The target was a DUF960 domain-containing protein from Eubacteriales.

Target sequence: MKKIERYMTRGIQADVPMEIQLFLWELQTGIRKSNKEIDYLQVYDLIIEEGQQKIRHTSEEPEYEKEYVIQVEEPMTAKIYIIEDDYGDKLVETMLLAEEY

Starting antibody Fv, with heavy (HC) and light (LC) chains each numbered sequentially: VH: QVQLVQSGAEVKKPGESLKISCKGSGYDATLKEIGWVRQKPGKGLEWVGIIMVKGLVTRYSPSFQGLVTFSADKSSSTAYLQWSSLQASDTAIYYCARVMWQGDNHIMSVWGQGTTVTVSS VL: QSVLTQPPSASGTPGQRVTISCSGGSSNIGIFAVNWYQQLPATAPKLLIYNNDERPSGVSDRFSGSKSGTSASLAISGLQSVDEADYFCAAADSISNAVLFGGGTKLTVL

Folding the sequences together gives this model.
């Protein structure tokens, strides 16, 4: 199996609380374990709803959509991508704010 | 092995529009993210910007914002660079390149052969 | 805002080691990784080094890269006539939110 390396941009490191970062990585790990193939672009829409963190996880090919509500200390609003790139001998996943694209 | 094949050379007059293409050969999903780079005659490389084919998300270099438009057609694995009104200063070779990310780094891993655009009266 | 500075030319004889410098600032090379591209005469650029010092598959180990502070360096050992090309460094820039290229270095093998 190819090694997976995970990276975060400076915006993620500066602006996204660790609890949320870890949860998104868990979602990414989960969709990869549960599916034969996943989209290279995974989209996470973060919305504050009644003081709780709502996360809408979507991808296009194959179509995927699931929503989550979690309790975190610092809920936030953002659009976050995880992009997969195949380097041949490894896969690289980068988490970034959509605005950093 | 992924290859990017660009459309042929263009000779245009100032004020004319132009749309040039960059097509991925092989798998449809291999386009992903396409960067555009300009090289004027005898000059170095200039970053024009990037497009992510899914969602049609774009970022333009400040020097090109409002001057060009990126687009893509996922079904044909083709990205496009377009001008609504060419100027003589647009005379250059335009390269497309497949972009990969590693953290904050944009890596232009595979390049097309270039499209020469000549704008003269 | 072209802030990446390279010497316009470099030269060496076959078998020598040549280095090409790339100078930037705190908003680009100081915080972002450097990539290097080789452009042989009348051809498209080709990725040579990425993430400061990594070589893609198919690139000779005669090429190596390094970064220190706001500067980067490309080294070519065992210089060969086929190494005659233009070499460009590149890095992201947090001020312009763009990728910056160096002006390019024309390497001549004497």

All structures and binding effects described here were predicted by computation, not measured.

## Mutant 1: HC E33L

HC E33L reduced predicted binding, so the starting Fv remained the working design. In CDR-H1, the glutamate had touched target I83 and Y101 and hydrogen-bonded to the latter. Leucine kept the packing but lost that bond, which apparently mattered more than removing a like charge near target D85.

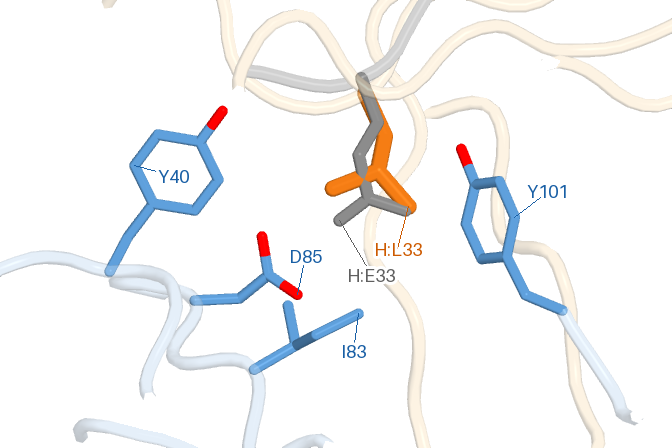
HC E33L near target I83, D85 and Y101, with the old side chain gray, the new one orange and target residues blue. Here and below, any dashes link polar atoms that lie close in one sampled model; the description keeps to bonds found in a majority of the models.

## Mutant 2: HC Q102S

HC Q102S ranked lower than the working design. This CDR-H3 glutamine had hydrogen-bonded to target Y7 and rested against Y7 and V92. Serine only grazed them, probably because it was too short to reach.

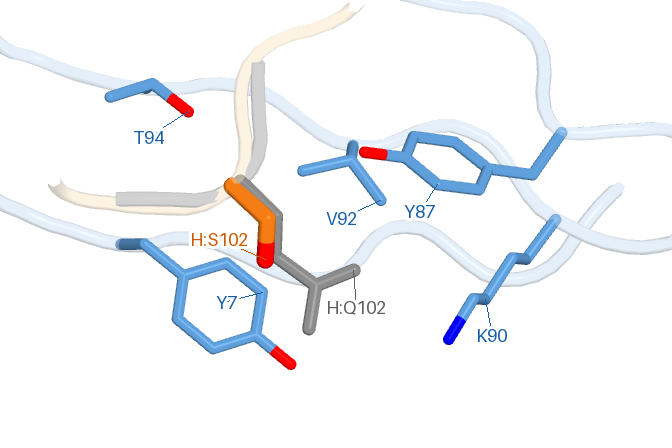
HC Q102S among target Y7, Y87, V92 and T94.

## Mutant 3: HC D104E/LC F32L

With HC D104E/LC F32L, predicted binding was essentially unchanged, and the pair was not kept. Glutamate preserved the aspartate's hydrogen bond to the target R10 backbone and added a salt bridge to R10, but still sat near the acidic target E100. In CDR-L1, both phenylalanine and leucine merely brushed target R10.

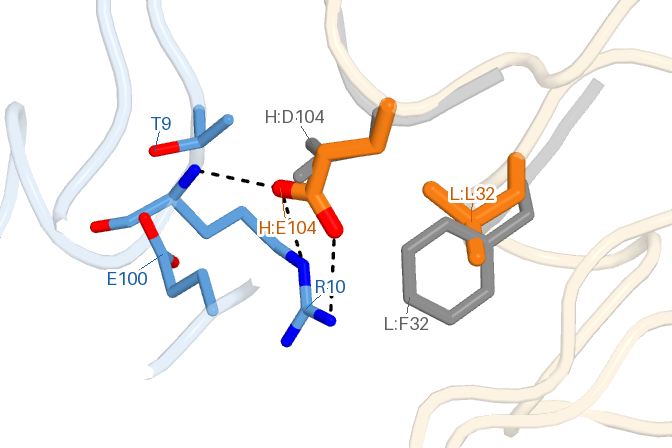
HC D104E/LC F32L beside target T9, R10 and E100.

## Mutant 4: HC G103A/D104L

HC G103A/D104L was far inferior by the score. The original residues had hydrogen-bonded to target T94 and the target R10 backbone, respectively. The mutant could not be placed reliably on the target, so its contacts offered no explanation.

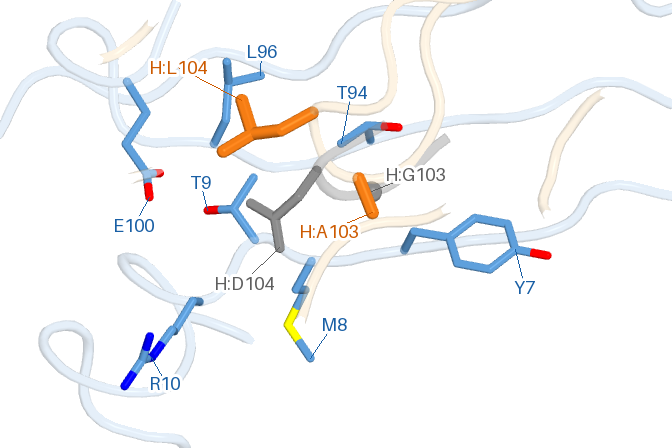
HC G103A/D104L with target T9, R10, T94 and E100.

## Mutant 5: HC E33D/G103D

After HC E33D/G103D, predicted affinity fell sharply. HC D33 still bonded to target Y101 but no longer reached target I83. HC D103 lost the glycine's backbone bond to target T94, and neighboring HC W101 also lost its packing there. Either mutation could have contributed.

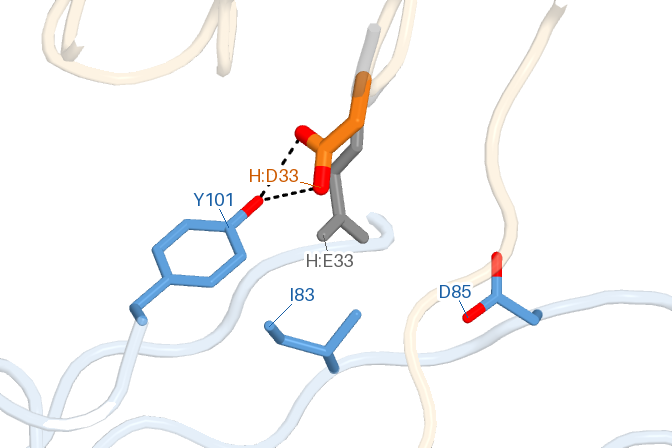
HC E33D near target I83, D85 and Y101.

## Mutant 6: HC Q102P

HC Q102P ranked far lower and gave no trustworthy model of the complex. Proline lacks the side-chain amide that had bonded to target Y7, and its ring may also have distorted CDR-H3.

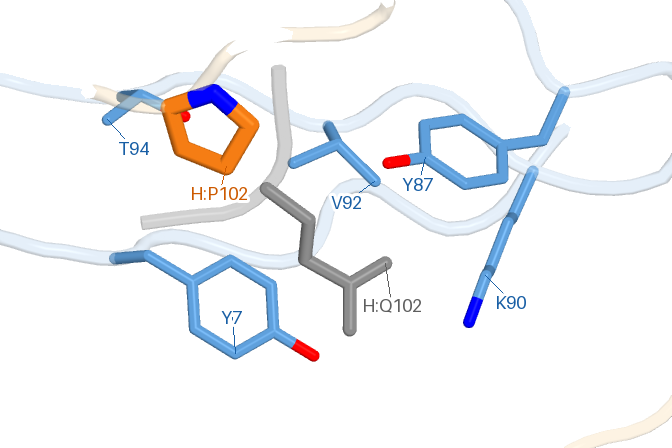
HC Q102P with target Y7, Y87 and V92.

## Mutant 7: HC G55L/LC E54L

HC G55L/LC E54L improved predicted binding and became the working design. In CDR-H2, where glycine had made no stable contact, leucine settled against target L41 and Y81. In CDR-L2, the salt bridge to target K90 disappeared, while HC M52 lost its packing with target Y40 and HC K54 its backbone bond to it. The new hydrophobic contact plausibly outweighed these losses, although neither mutation was tested alone.

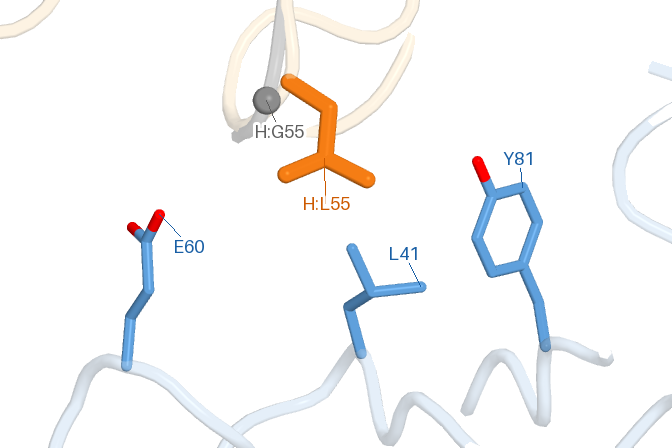
HC G55L beside target L41, E60 and Y81.

## Mutant 8: HC I107Y

HC I107Y decreased predicted affinity. Tyrosine kept the isoleucine's contact with target Y87 and added a hydrogen bond to it. However, HC M52 lost its backbone bond to target Y101, and LC F32 lost the packing it had by then with target R10. The larger ring may have shifted the whole fit.

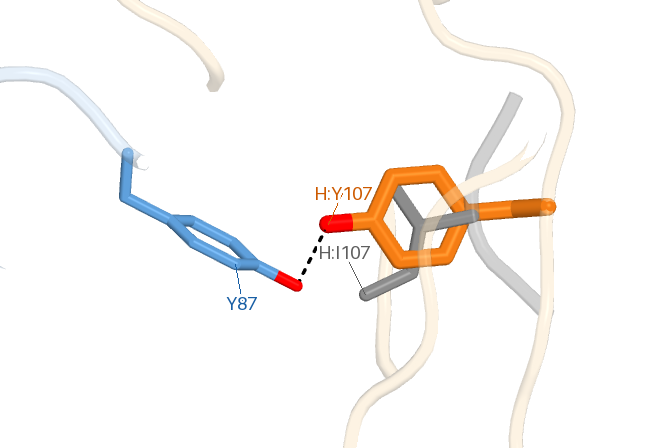
HC I107Y next to target Y87.

## Mutant 9: LC N51Q/L54E

LC N51Q/L54E ranked higher and was carried forward. This restored the original glutamate at LC 54, though not its salt bridge to target K90. Neither new CDR-L2 residue contacted the target consistently, so the contacts did not explain the gain.

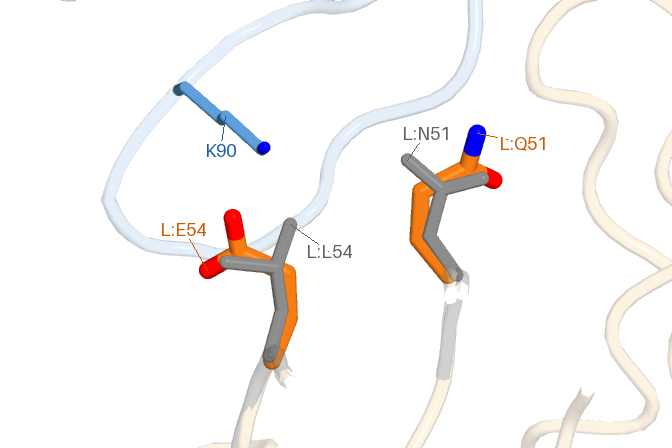
LC N51Q/L54E shown with target K90.

## Mutant 10: HC I50V/I51R

With HC I50V/I51R, predicted binding was reduced. The shorter valine gave up most of the contact between HC I50 and target Y101, a likely cost. HC 51 stayed on the fringe of that tyrosine with either side chain, so arginine offered no evident compensation.

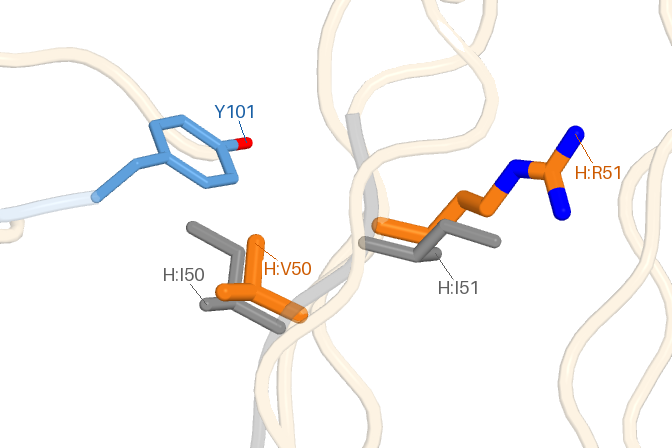
HC I50V/I51R near target Y101.

## Mutant 11: HC D104T

HC D104T was inferior by the score. Aspartate had lain against target T9 and bonded to the target R10 backbone, whereas threonine only skimmed both. Removing the negative charge near target E100 apparently did not make up for that.

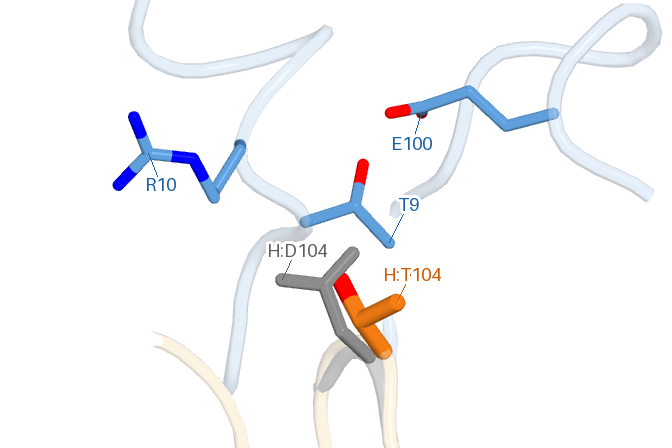
HC D104T beside target T9, R10 and E100.

## Mutant 12: HC D104G

HC D104G also lowered predicted affinity. Without a side chain, the position lost its bond to target R10 and nearly all contact with target T9. This again suggested that the carboxylate was useful despite its acidic neighbor.

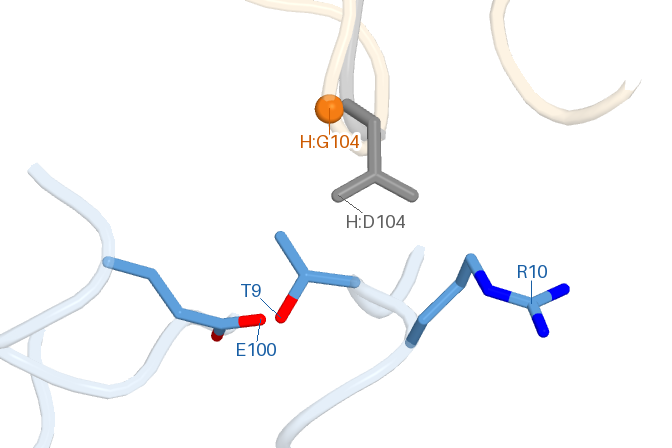
HC D104G with target T9, R10 and E100.

## Mutant 13: HC G103N

HC G103N ranked below the working design. Asparagine gained contact with target Y7 and a hydrogen bond to the target M8 backbone. It lost the glycine's backbone bond to target T94, however, and HC W101 no longer packed there. Having no side chain probably let the loop approach this target strand more closely.

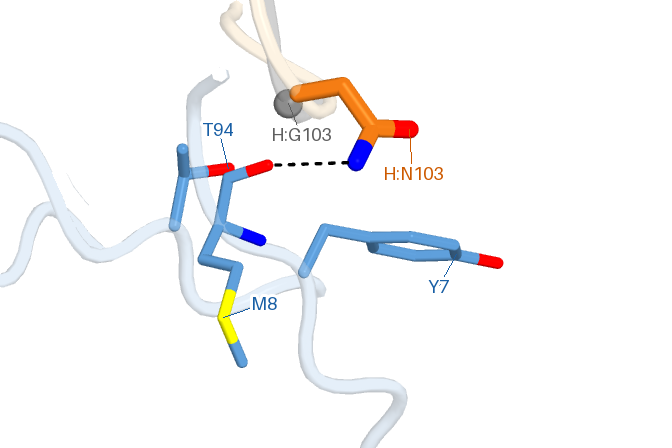
HC G103N among target Y7, M8 and T94.

## Mutant 14: HC G103W/LC F32Y

For HC G103W/LC F32Y, predicted affinity fell. Tryptophan lay against target Y7 and M8, but the backbone bond to target T94 was again missing. Tyrosine also loosened the contact that LC F32 had made with target R10, so the loss could not be assigned to one mutation.

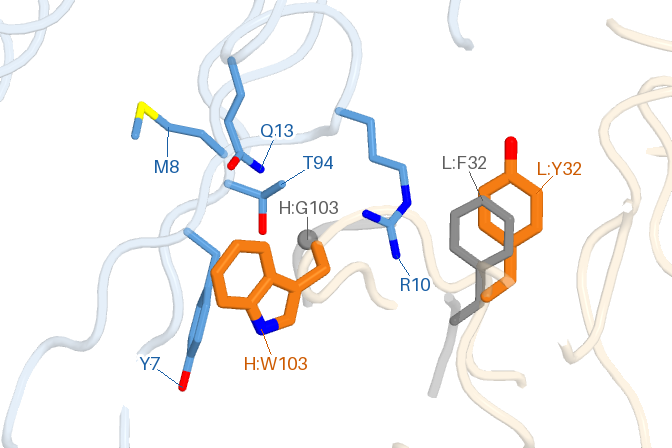
HC G103W/LC F32Y near target Y7, M8, R10 and T94.

## Mutant 15: HC W101R

HC W101R increased predicted affinity and joined the working design. Arginine retained the backbone bonds to target D85 and Y87 and the contact with target Y101, while giving up the tryptophan's packing against target T94 and L96. A positive charge may have suited the surroundings of target D85, but no salt bridge appeared, so the reason remained uncertain.

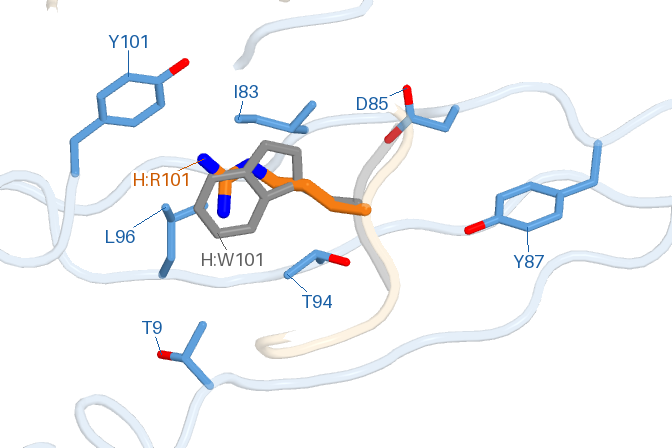
HC W101R among target D85, Y87, T94, L96 and Y101.

## Mutant 16: HC D104P

HC D104P reduced predicted binding. Proline made only glancing contact with target M8 and T9 and lost the bond to the target R10 backbone, as threonine and glycine had. A bond gained between HC R59 and the target E99 backbone was evidently not enough to compensate.

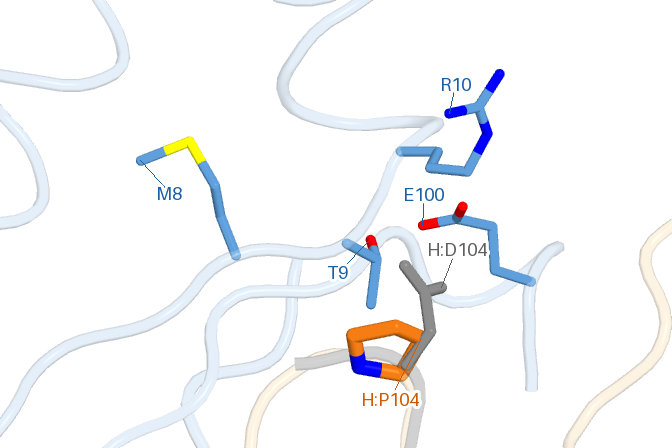
HC D104P beside target M8, T9 and R10.

## Mutant 17: HC G103R/LC F32L

HC G103R/LC F32L ranked lower. Arginine reached target Y7 but lacked the backbone bond to target T94, while leucine lost most of the phenylalanine's contact with target R10. The result fit a preference for glycine at HC 103, though the LC mutation may have contributed.

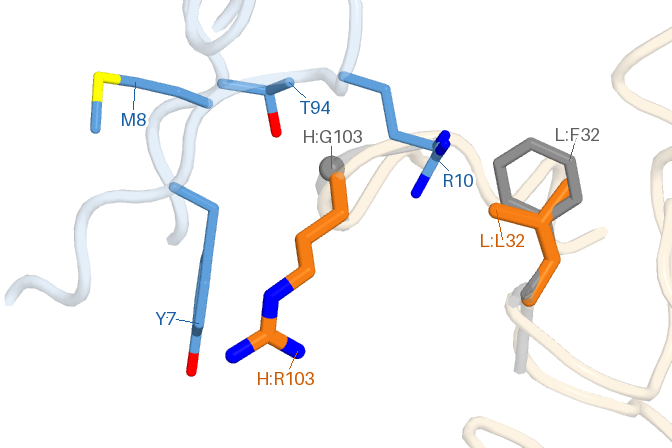
HC G103R/LC F32L with target Y7, R10 and T94.

## Mutant 18: HC R101G

With HC R101G, predicted affinity decreased steeply. Glycine kept the backbone bond to target D85 but lost the one to target Y87, along with the packing against target Y101. HC Q102 also moved from target Y7 toward I83 and T94, and HC M52 lost its bond to target Y101. A large side chain here probably helped hold CDR-H3 in position.

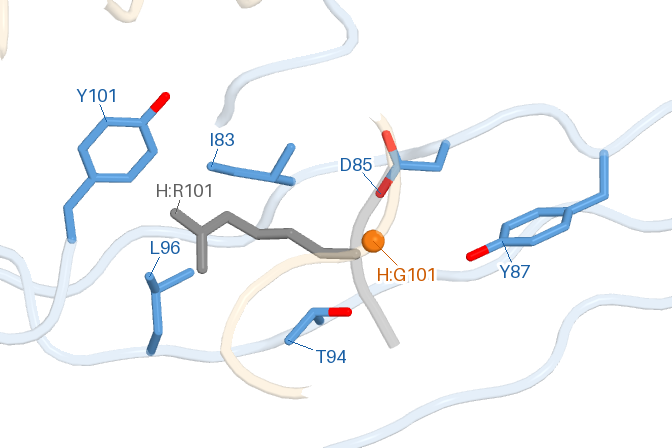
HC R101G among target I83, D85, Y87 and Y101.

## The final design and what the predictions favored

The best design was mutant 15, which carried HC G55L/W101R and LC N51Q and ranked far higher than the start. Its interface was predicted with confidence.

Final sequences: VH: QVQLVQSGAEVKKPGESLKISCKGSGYDATLKEIGWVRQKPGKGLEWVGIIMVKLLVTRYSPSFQGLVTFSADKSSSTAYLQWSSLQASDTAIYYCARVMRQGDNHIMSVWGQGTTVTVSS VL: QSVLTQPPSASGTPGQRVTISCSGGSSNIGIFAVNWYQQLPATAPKLLIYQNDERPSGVSDRFSGSKSGTSASLAISGLQSVDEADYFCAAADSISNAVLFGGGTKLTVL

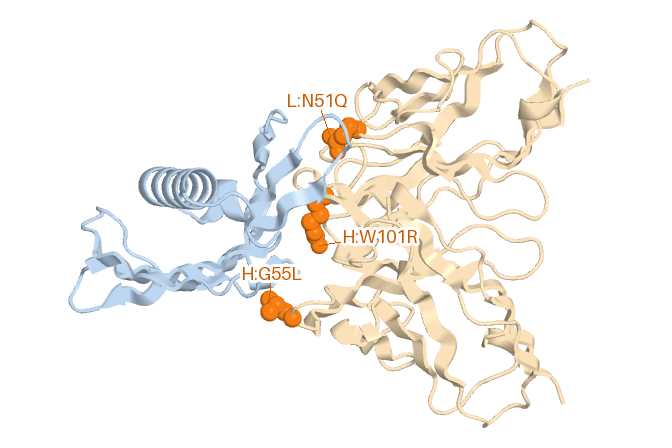
The whole final complex, with the target pale blue, the binder pale orange and the side chains of HC G55L/W101R and LC N51Q as orange spheres.

The predictions favored an interface carried mainly by the heavy chain. Target Y101 was central, surrounded by HC I50, M52, V57, R59 and R101 and hydrogen-bonded by HC E33. Nearby, target L41 and Y81 suited hydrophobic side chains at HC 52 and 55. The acidic target D39, E60 and E61 paired with HC K54, and E60 also with HC K74, although those lysines were never varied.

In CDR-H3, the predictions favored a large residue at HC 101, with arginine ahead of tryptophan. They also favored glutamine at HC 102 to reach target Y7, glycine at HC 103 for the backbone bond to target T94, and a carboxylate at HC 104 for the target R10 backbone. Isoleucine outranked tyrosine at HC 107 against target Y87.

The changes to avoid, by these predictions, were proline at HC 102 or 104, added side chains at HC 103, glycine at HC 101, and removing the acids at HC 33 or 104 merely because a like charge sat nearby. A new contact often failed to improve predicted binding when it came at the expense of an existing backbone hydrogen bond.